Nanobody replacements against an SmpA/OmlA domain lipoprotein

The target is a lipoprotein SmpA/OmlA domain-containing protein from Thalassospira.

Target sequence: MPPHVKAIIAPLLAILLISCDDGTGYYREKINELVPIGTTEQVTLEEVTGIGWIYTYDPLDNSYLVYDPKQNENTFVRVGIKIYLDDQRKVKNINIRSFANFM

Starting nanobody, numbered sequentially along the chain: EVQLVESGGGLVQPGGSLRLSCVGSGRLSLGDSVGWYRQAPGQEPEFLARIYPNGQISYADSVKGRFTISRDLAKSTVYLQMDYLKPEDTAVYYCNADLFSPWRMAWGQGTQVTVSS

In silico complex, binder last:
């Protein structure tokens, strides 16, 4: 394939990939850097608040809901983050979901 | 299942004020974040304000200084106080909540606000 054709195809493919994005990729990458599995509760809350994110505790499943207050609210989706702790209060699982925003 | 109900909309003169209410048919809790949006005919929906569990508030620039979001936990109600209303504020206003039991997002049916002389 000629180089100039590759260059044209690559930008179009990138546009298509962006339009299929459910919004979770950035948050998944960011949270995995900040609070890997096994991170203690104290460090987790320090890292979350250190980047300006907000948390609240859910005692029903021993988890934290985490909010990015700078997330763009005028999009097709809004992303939620839930960080689950084990019995030793260390991160055992992270759930990241996109919710339809009826835009 | 929690359902949200907006109320307080109506017809108001330019420069007037309205207070909208967002009440859950079930229990809203401290863990829930609650926001307001609006949509005018032929326009895209617009974010207005959100109150987070820790009490932090975000406002859209278009309404900052004119609109105030607040919460009364005893009544499971979130308010949007709208002051200095303009014809361009005419829209259907919706509230939204991020619920954590079960973990989902809920929307109200909307309340009409009309600003006209």
């Amino acid at each position: 394939m000629p180089p100039h054709v590759k260059a044209i195809i690559a930008p179009l493919l990138a546009i298509l990939l962006i339009s299929c994005d459910d919004g979770t990729g950035y948050y998944r990458e960011k949270i995995n850097e900040l609070v890997p599995i096994g991170t203690t509760e104290q460090v987790t809350l320090e890292e979350v608040t250190g980047i300006g994110w907000i948390y609240t505790y859910d005692p029903l499943d021993n988890s934290y809901l985490v909010y990015d207050p700078k997330q763009n609210e005028n999009t097709f989706v809004r992303v939620g983050i839930k960080i689950y702790l084990d019995d030793q209060r260390k991160v055992k699982n992270i759930n990241i979901r996109s919710f339809a925003n009826f835009m | 299942e929690v359902q949200l109900v907006e109320s307080g909309g109506g017809l108001v003169q330019p420069g007037g004020s309205l207070r909208l209410s967002c009440v859950g048919s079930g229990r809203l809790s401290l863990g829930d974040s609650v926001g307001w949006y609006r949509q005018a005919p032929g326009q895209e929906p617009e974010f207005l304000a959100r109150i987070y569990p820790n009490g932090q508030i975000s406002y859209a620039d278009s309404v900052k200084g004119r609109f105030t979001i607040s919460r009364d936990l005893a009544k499971s109600t979130v308010y949007l106080q709208m002051d200095y209303l303009k014809p361009e504020d005419t829209a259907v206003y919706y509230c939204n909540a991020d619920l954590f039991s079960p973990w989902r997002m809920a929307w109200g049916q909307g309340t009409q606000v009309t600003v006209s002389s």

Every structure and binding outcome here is a computed prediction, with no experimental measurement behind it.

1. Under Gly31→Leu and Arg104→Glu in the binder, the interface is predicted to become much weaker than at the start. In CDR1, Leu31 reaches target Asp58 but loses glycine's backbone hydrogen bond to target Tyr67. Binder Ser33 also leaves that tyrosine. CDR3 position 104 only grazes target Phe99 with either charge, so the contacts say little about its share.

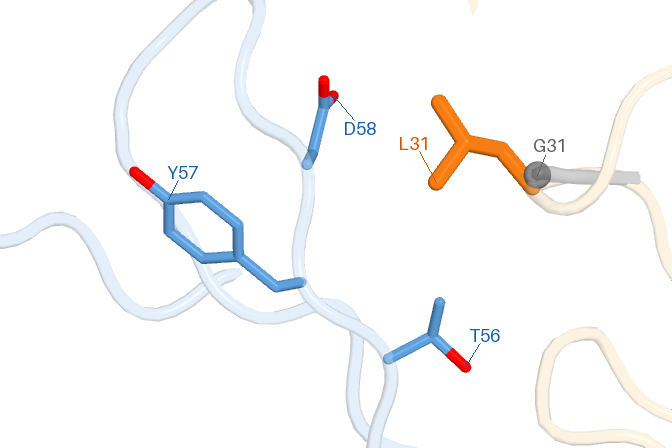
Gly31→Leu near target Thr56 and Asp58, with the old binder laid onto the new pose (old side chain gray, new orange, target blue). In every panel, a dashed line is a polar contact in that particular model; the text follows the consensus of the predictions, so the two can differ.

2. The Ser33→Met, Ser101→Ile and Trp103→Val mutant shows greatly reduced predicted binding, with no reliable pose. CDR3's Trp103 normally spreads across target strand residues including Gly80, Lys82, Arg97 and Phe99. Valine is probably too small to cover that surface, though the other replacements may contribute.

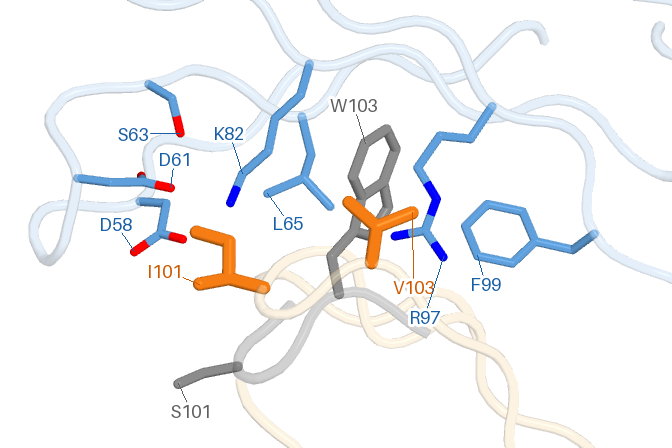
Trp103→Val and Ser101→Ile laid onto the earlier pose, near target Asp58, Lys82 and Phe99.

3. With Tyr52→His, Pro53→Ile and Ser58→Gln in CDR2, predicted affinity falls below the running best. His52 keeps the tyrosine's partners, Ile53 touches more target surface, and His52 and Gln58 hydrogen-bond to target Asn72. However, the pose shifts and binder Gly31 and Ser33 release target Tyr67, which may outweigh those additions.

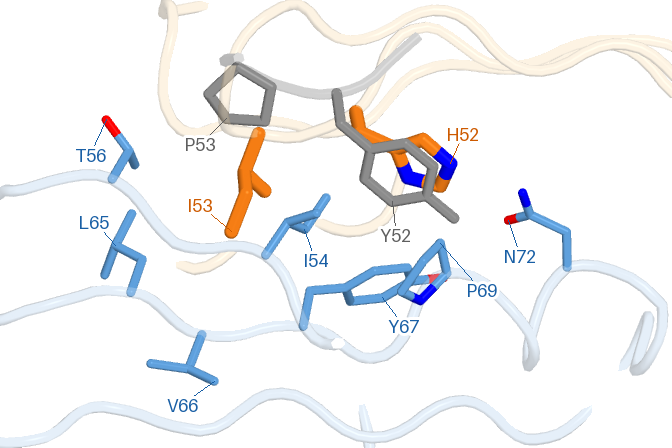
Pro53→Ile and Tyr52→His beside target Ile54, Tyr67 and Asn72.

4. Gly31→Leu, Asp32→Ser and Ser101→Arg are predicted to leave the binder better able to bind, and this mutant becomes the running best. Leu31 now rests against target Asp58 and Leu65 while keeping the backbone bond to target Tyr67, so leucine's effect seems to depend on context. Ser32 just brushes that tyrosine. Arg101 forms a salt bridge with target Asp58 and leans on target Leu60, plausibly offsetting its closeness to the positive target Lys82. None can be credited alone.

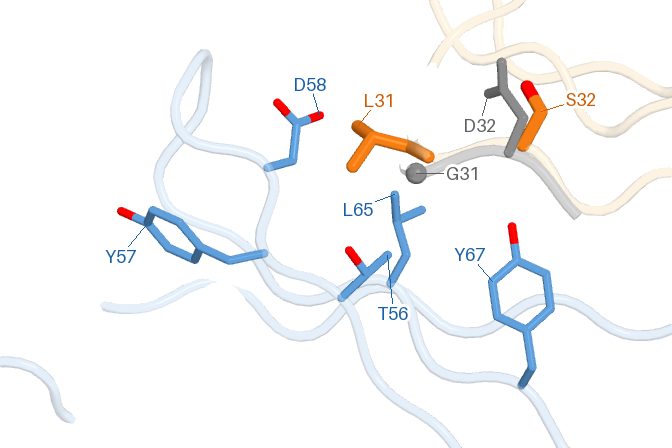
Gly31→Leu and Asp32→Ser near target Asp58, Leu65 and Tyr67.

5. Leu31→Trp, Ser33→Ile and Arg50→Asn are a large predicted loss for binding. Trp31 reaches target Pro59 but gives up the bond to target Tyr67, which Ile33 still touches. In CDR2, neutral Asn50 trades a salt bridge with target Glu73 for a hydrogen bond to target Asn72. Framework Tyr37 and Phe47 also lose contacts with that glutamate, suggesting that the arginine helps hold this loop.

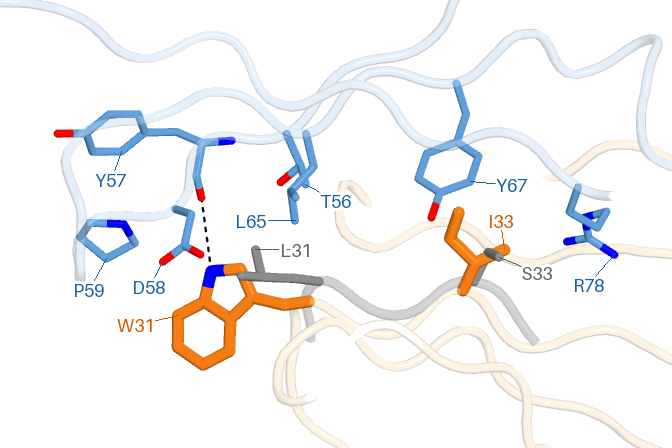
Leu31→Trp and Ser33→Ile near target Asp58, Pro59 and Tyr67.

6. Under Ser32→Asp and Ser33→Arg, the modelled interface becomes much weaker. The restored Asp32 finds no lasting partner. Arg33 stays against target Tyr67 and bonds to the backbone of target Val79, but brings positive charge close to target Arg78, a plausible source of repulsion.

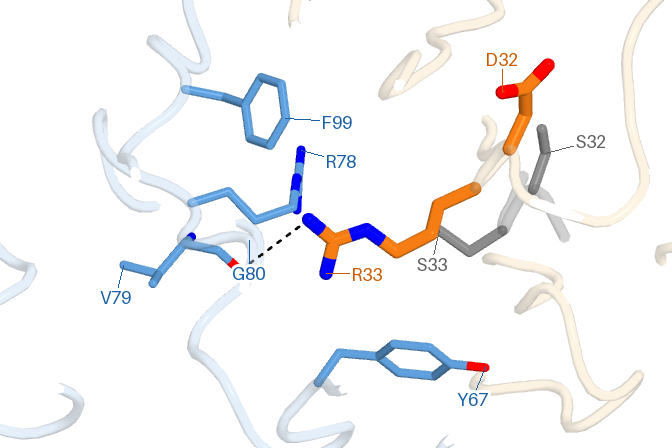
Ser33→Arg and Ser32→Asp near target Tyr67, Arg78 and Val79.

7. The Ile57→Thr and Ser58→Thr mutant shows improved predicted binding and becomes the running best. CDR2 position 57 has no persistent target contact before or after. Ser58 hydrogen-bonds to the backbone of target Pro69, whereas Thr58, with its extra methyl, nestles against that proline. These small differences do not clearly explain the gain.

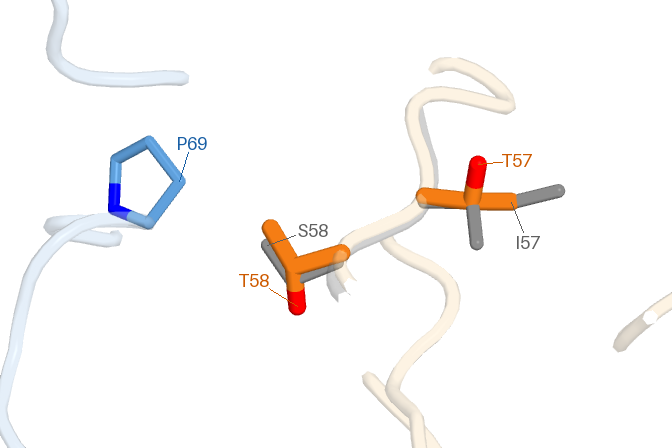
Ser58→Thr and Ile57→Thr with target Pro69.

8. With Arg50→Tyr and Gln56→His, predicted affinity drops far below the running best. His56 touches target Ile54 just as glutamine does. Tyr50 hydrogen-bonds to target Arg78 and removes a pairing of like charges, but sacrifices the salt bridge to target Glu73, which seems to matter more. Binder Leu31 also loses its bond to target Tyr67.

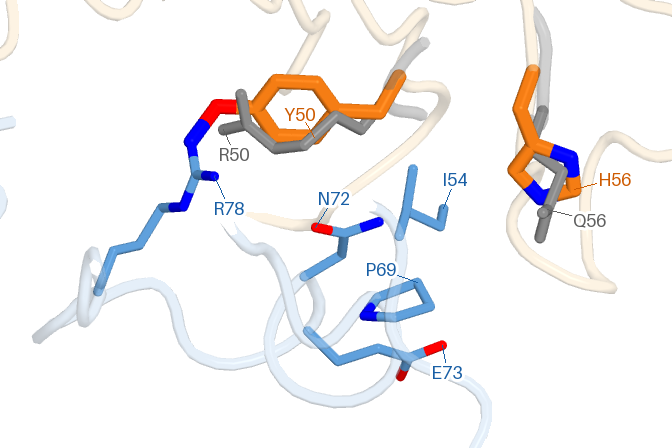
Arg50→Tyr and Gln56→His near target Ile54, Glu73 and Arg78.

9. Arg50→Ala and Pro53→Trp are expected to leave the binder much less able to bind. Ala50 cannot pair with target Glu73 and only skims target Asn72. Trp53 spreads over target Ile54, Tyr55, Thr56, Leu65 and Tyr67, but the pose moves and binder Leu31 loses its packing. The bulky ring may be displacing CDR1.

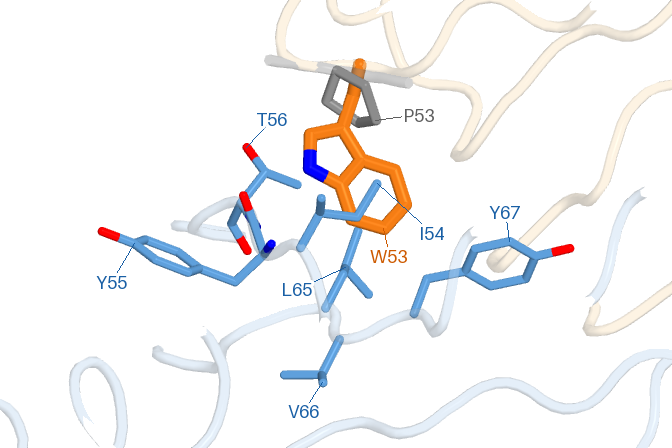
Pro53→Trp beside target Tyr55, Thr56, Leu65 and Tyr67.

10. Tyr52→Leu, Pro53→Leu and Trp103→Tyr are a large predicted loss, and the complex cannot be modelled with confidence. In the running best, Tyr52 and Pro53 both meet target Tyr67, while Trp103 covers the patch around target Gly80 and Phe99. With both regions altered, this does not show whether tyrosine alone could replace the tryptophan.

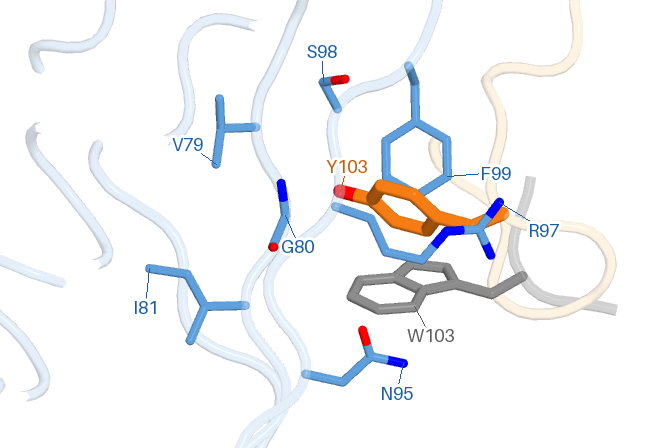
Trp103→Tyr laid onto the earlier pose, near target Gly80, Arg97 and Phe99.

11. Under Ser33→Gly, Asp98→Leu and Phe100→Leu, the interface is predicted to weaken sharply. Gly33 loses serine's contacts with target Tyr67 and Arg78. In CDR3, Leu98 touches target Phe99 but cannot reproduce aspartate's salt bridge to target Arg78 or hydrogen bond to target Tyr67. Leu100 keeps contact with target Leu65, so the lost polar interactions look the likelier cause.

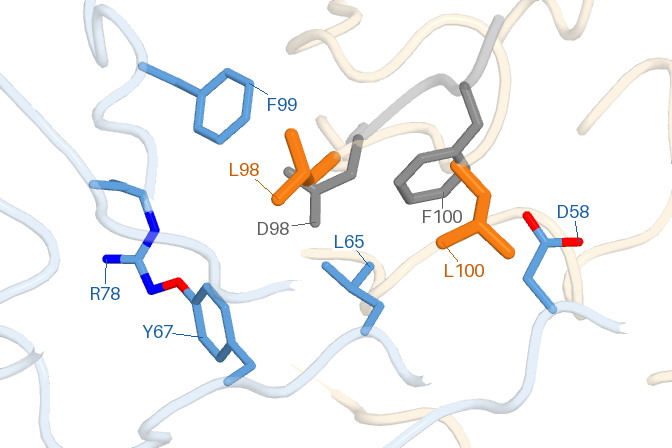
Phe100→Leu and Asp98→Leu near target Leu65, Tyr67 and Arg78.

12. The Phe100→Ile and Pro102→Tyr mutant shows improved computed binding and becomes the running best. Where Phe100 meets target Leu65, Ile100 also reaches target Tyr67, Gly80 and Lys82, suggesting that its branched shape fits these strands better. Binder Leu31 loses its packing, while Leu30 gains a backbone bond to target Thr56. Tyr102, like the proline, makes no steady contact, but could affect CDR3's shape.

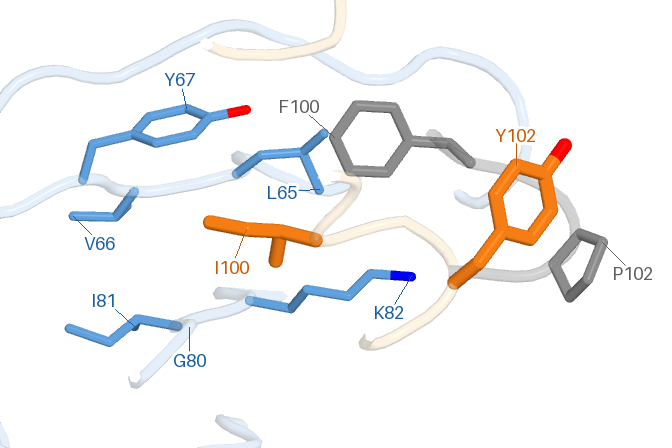
Phe100→Ile and Pro102→Tyr near target Leu65, Tyr67 and Lys82, with the old binder laid onto the new pose.

13. With Leu31→Ile and Asp98→Lys, predicted affinity falls far below the running best, and no dependable pose emerges. Lysine puts a positive charge where aspartate pairs with target Arg78, probably turning attraction into repulsion. Branching at Ile31 might also disturb the backbone bond to target Tyr67.

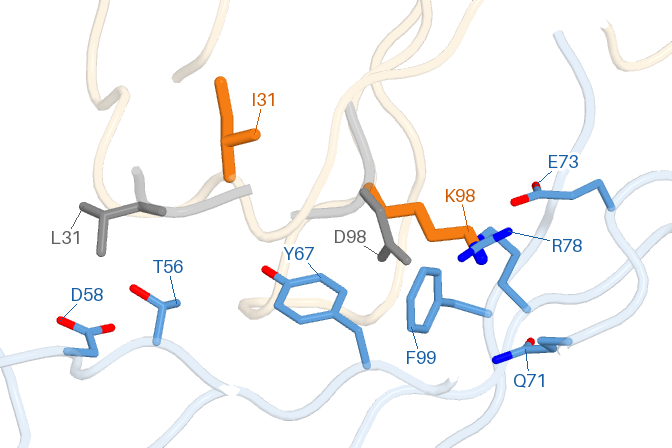
Leu31→Ile and Asp98→Lys laid onto the earlier pose, near target Tyr67 and Arg78.

14. Arg27→Leu and Tyr52→Val are predicted to leave the binder far less able to bind. In CDR1, Leu27 gives up only a glancing contact with target Pro59. Val52 retains target Ile54 and Tyr67 but falls short of target Pro69, and binder Leu30 and Leu31 lose their backbone bonds. The larger ring may help seat both CDRs.

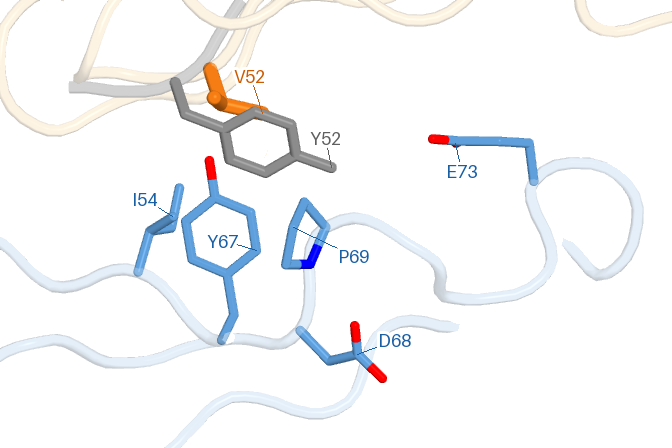
Tyr52→Val beside target Ile54, Tyr67 and Pro69.

15. Leu30→Phe, Ser32→Leu and Arg101→Lys are a predicted loss for binding. Phe30 loses the backbone bond to target Thr56, and Leu32, like serine, scarcely reaches target Tyr67. Lys101 preserves the salt bridge to target Asp58 and adds a backbone bond to target Lys82, but leaves target Leu60. Either lost contact could contribute.

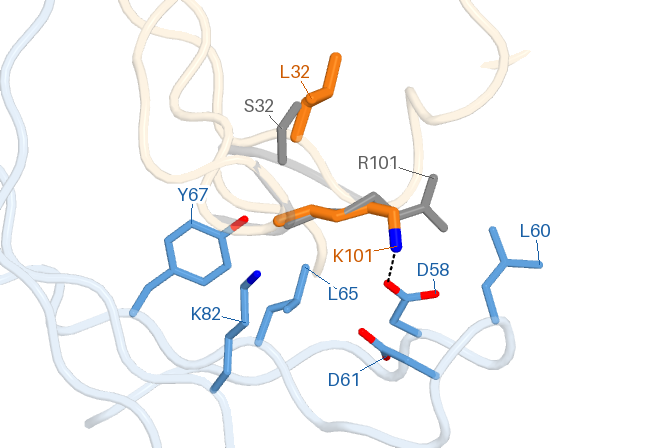
Arg101→Lys and Ser32→Leu near target Asp58, Leu60, Tyr67 and Lys82.

16. Under Arg50→Phe and Tyr52→Ile, the computed interface becomes much weaker. Phe50 lies against target Pro69 and Asn72, with no charge to offer target Glu73. Ile52 keeps only target Ile54, and CDR1 loses its bonds to target Thr56 and Tyr67. Hydrophobicity alone seems insufficient at this pair of positions.

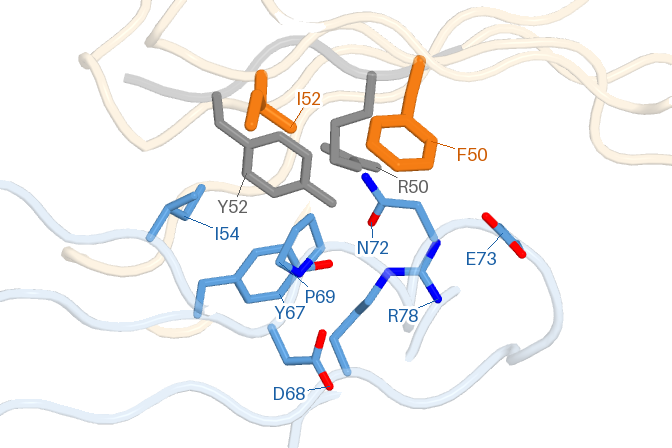
Tyr52→Ile and Arg50→Phe near target Ile54, Pro69 and Glu73.

17. The Leu31→Lys, Tyr52→Arg and Ile100→His mutant shows greatly reduced predicted binding and no trustworthy pose. All three original residues meet target Tyr67. Charged or polar side chains probably suit its largely nonpolar surroundings poorly, though their effects cannot be separated.

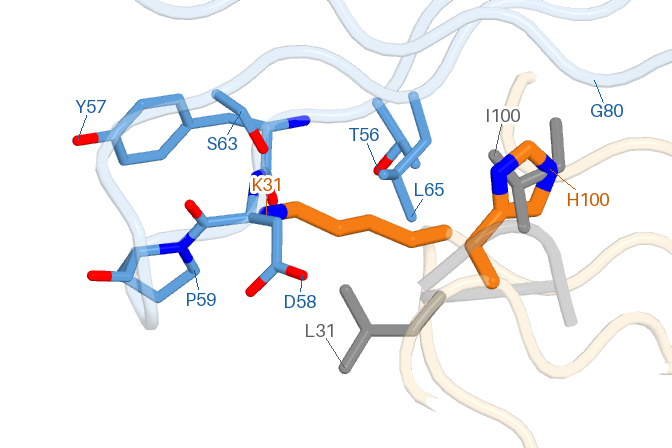
Ile100→His and Leu31→Lys laid onto the earlier pose, near target Asp58, Leu65 and Gly80.

18. With Ser33→Met, Asp98→Gly and Arg101→Lys, predicted affinity sinks far below the running best. Met33 still touches target Tyr67, and Lys101 still pairs with target Asp58. Gly98, however, loses aspartate's contacts, including the bridge to target Arg78, making it the leading suspect. Binder Leu31 and Pro53 also release target Tyr67.

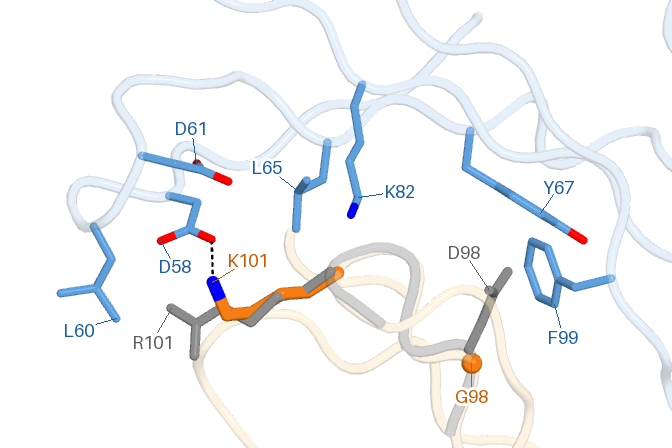
Arg101→Lys and Asp98→Gly near target Asp58, Tyr67 and Phe99.

The overall best is mutant 12, which carries Gly31→Leu, Asp32→Ser, Ile57→Thr, Ser58→Thr, Phe100→Ile, Ser101→Arg and Pro102→Tyr. It has a confidently modelled interface and is predicted to bind far better than the start.

Final sequence: EVQLVESGGGLVQPGGSLRLSCVGSGRLSLLSSVGWYRQAPGQEPEFLARIYPNGQTTYADSVKGRFTISRDLAKSTVYLQMDYLKPEDTAVYYCNADLIRYWRMAWGQGTQVTVSS

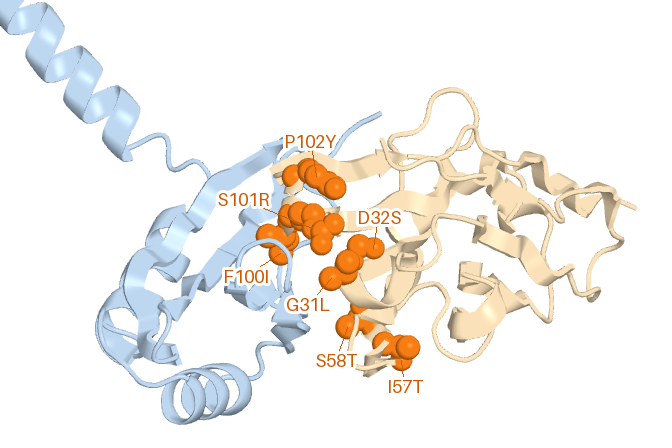
The whole final complex, with the target pale blue, the binder pale orange and side chains that differ from the start as orange spheres.

For this target, the predictions favor close packing around its Tyr67 and neighboring strands. On the binder, that means aromatic Tyr52, compact Pro53, small Ser33, branched Ile100 and a CDR1 backbone that bonds to target Thr56 and Tyr67. Binder Trp103 supplies a broad ring for the patch around target Gly80, Arg97 and Phe99, while framework Tyr37 and Phe47 meet the target's Glu73 loop.

They also favor matched charges: binder Arg50 with target Glu73, binder Asp98 with target Arg78, and binder Arg101 with target Asp58. They disfavor removing the charge at binder position 50 or 98, adding positive charge near target Arg78, replacing binder Tyr52 or Trp103, and adding bulk that shifts the pose. Since replacements always come in groups, each single-position preference remains an inference.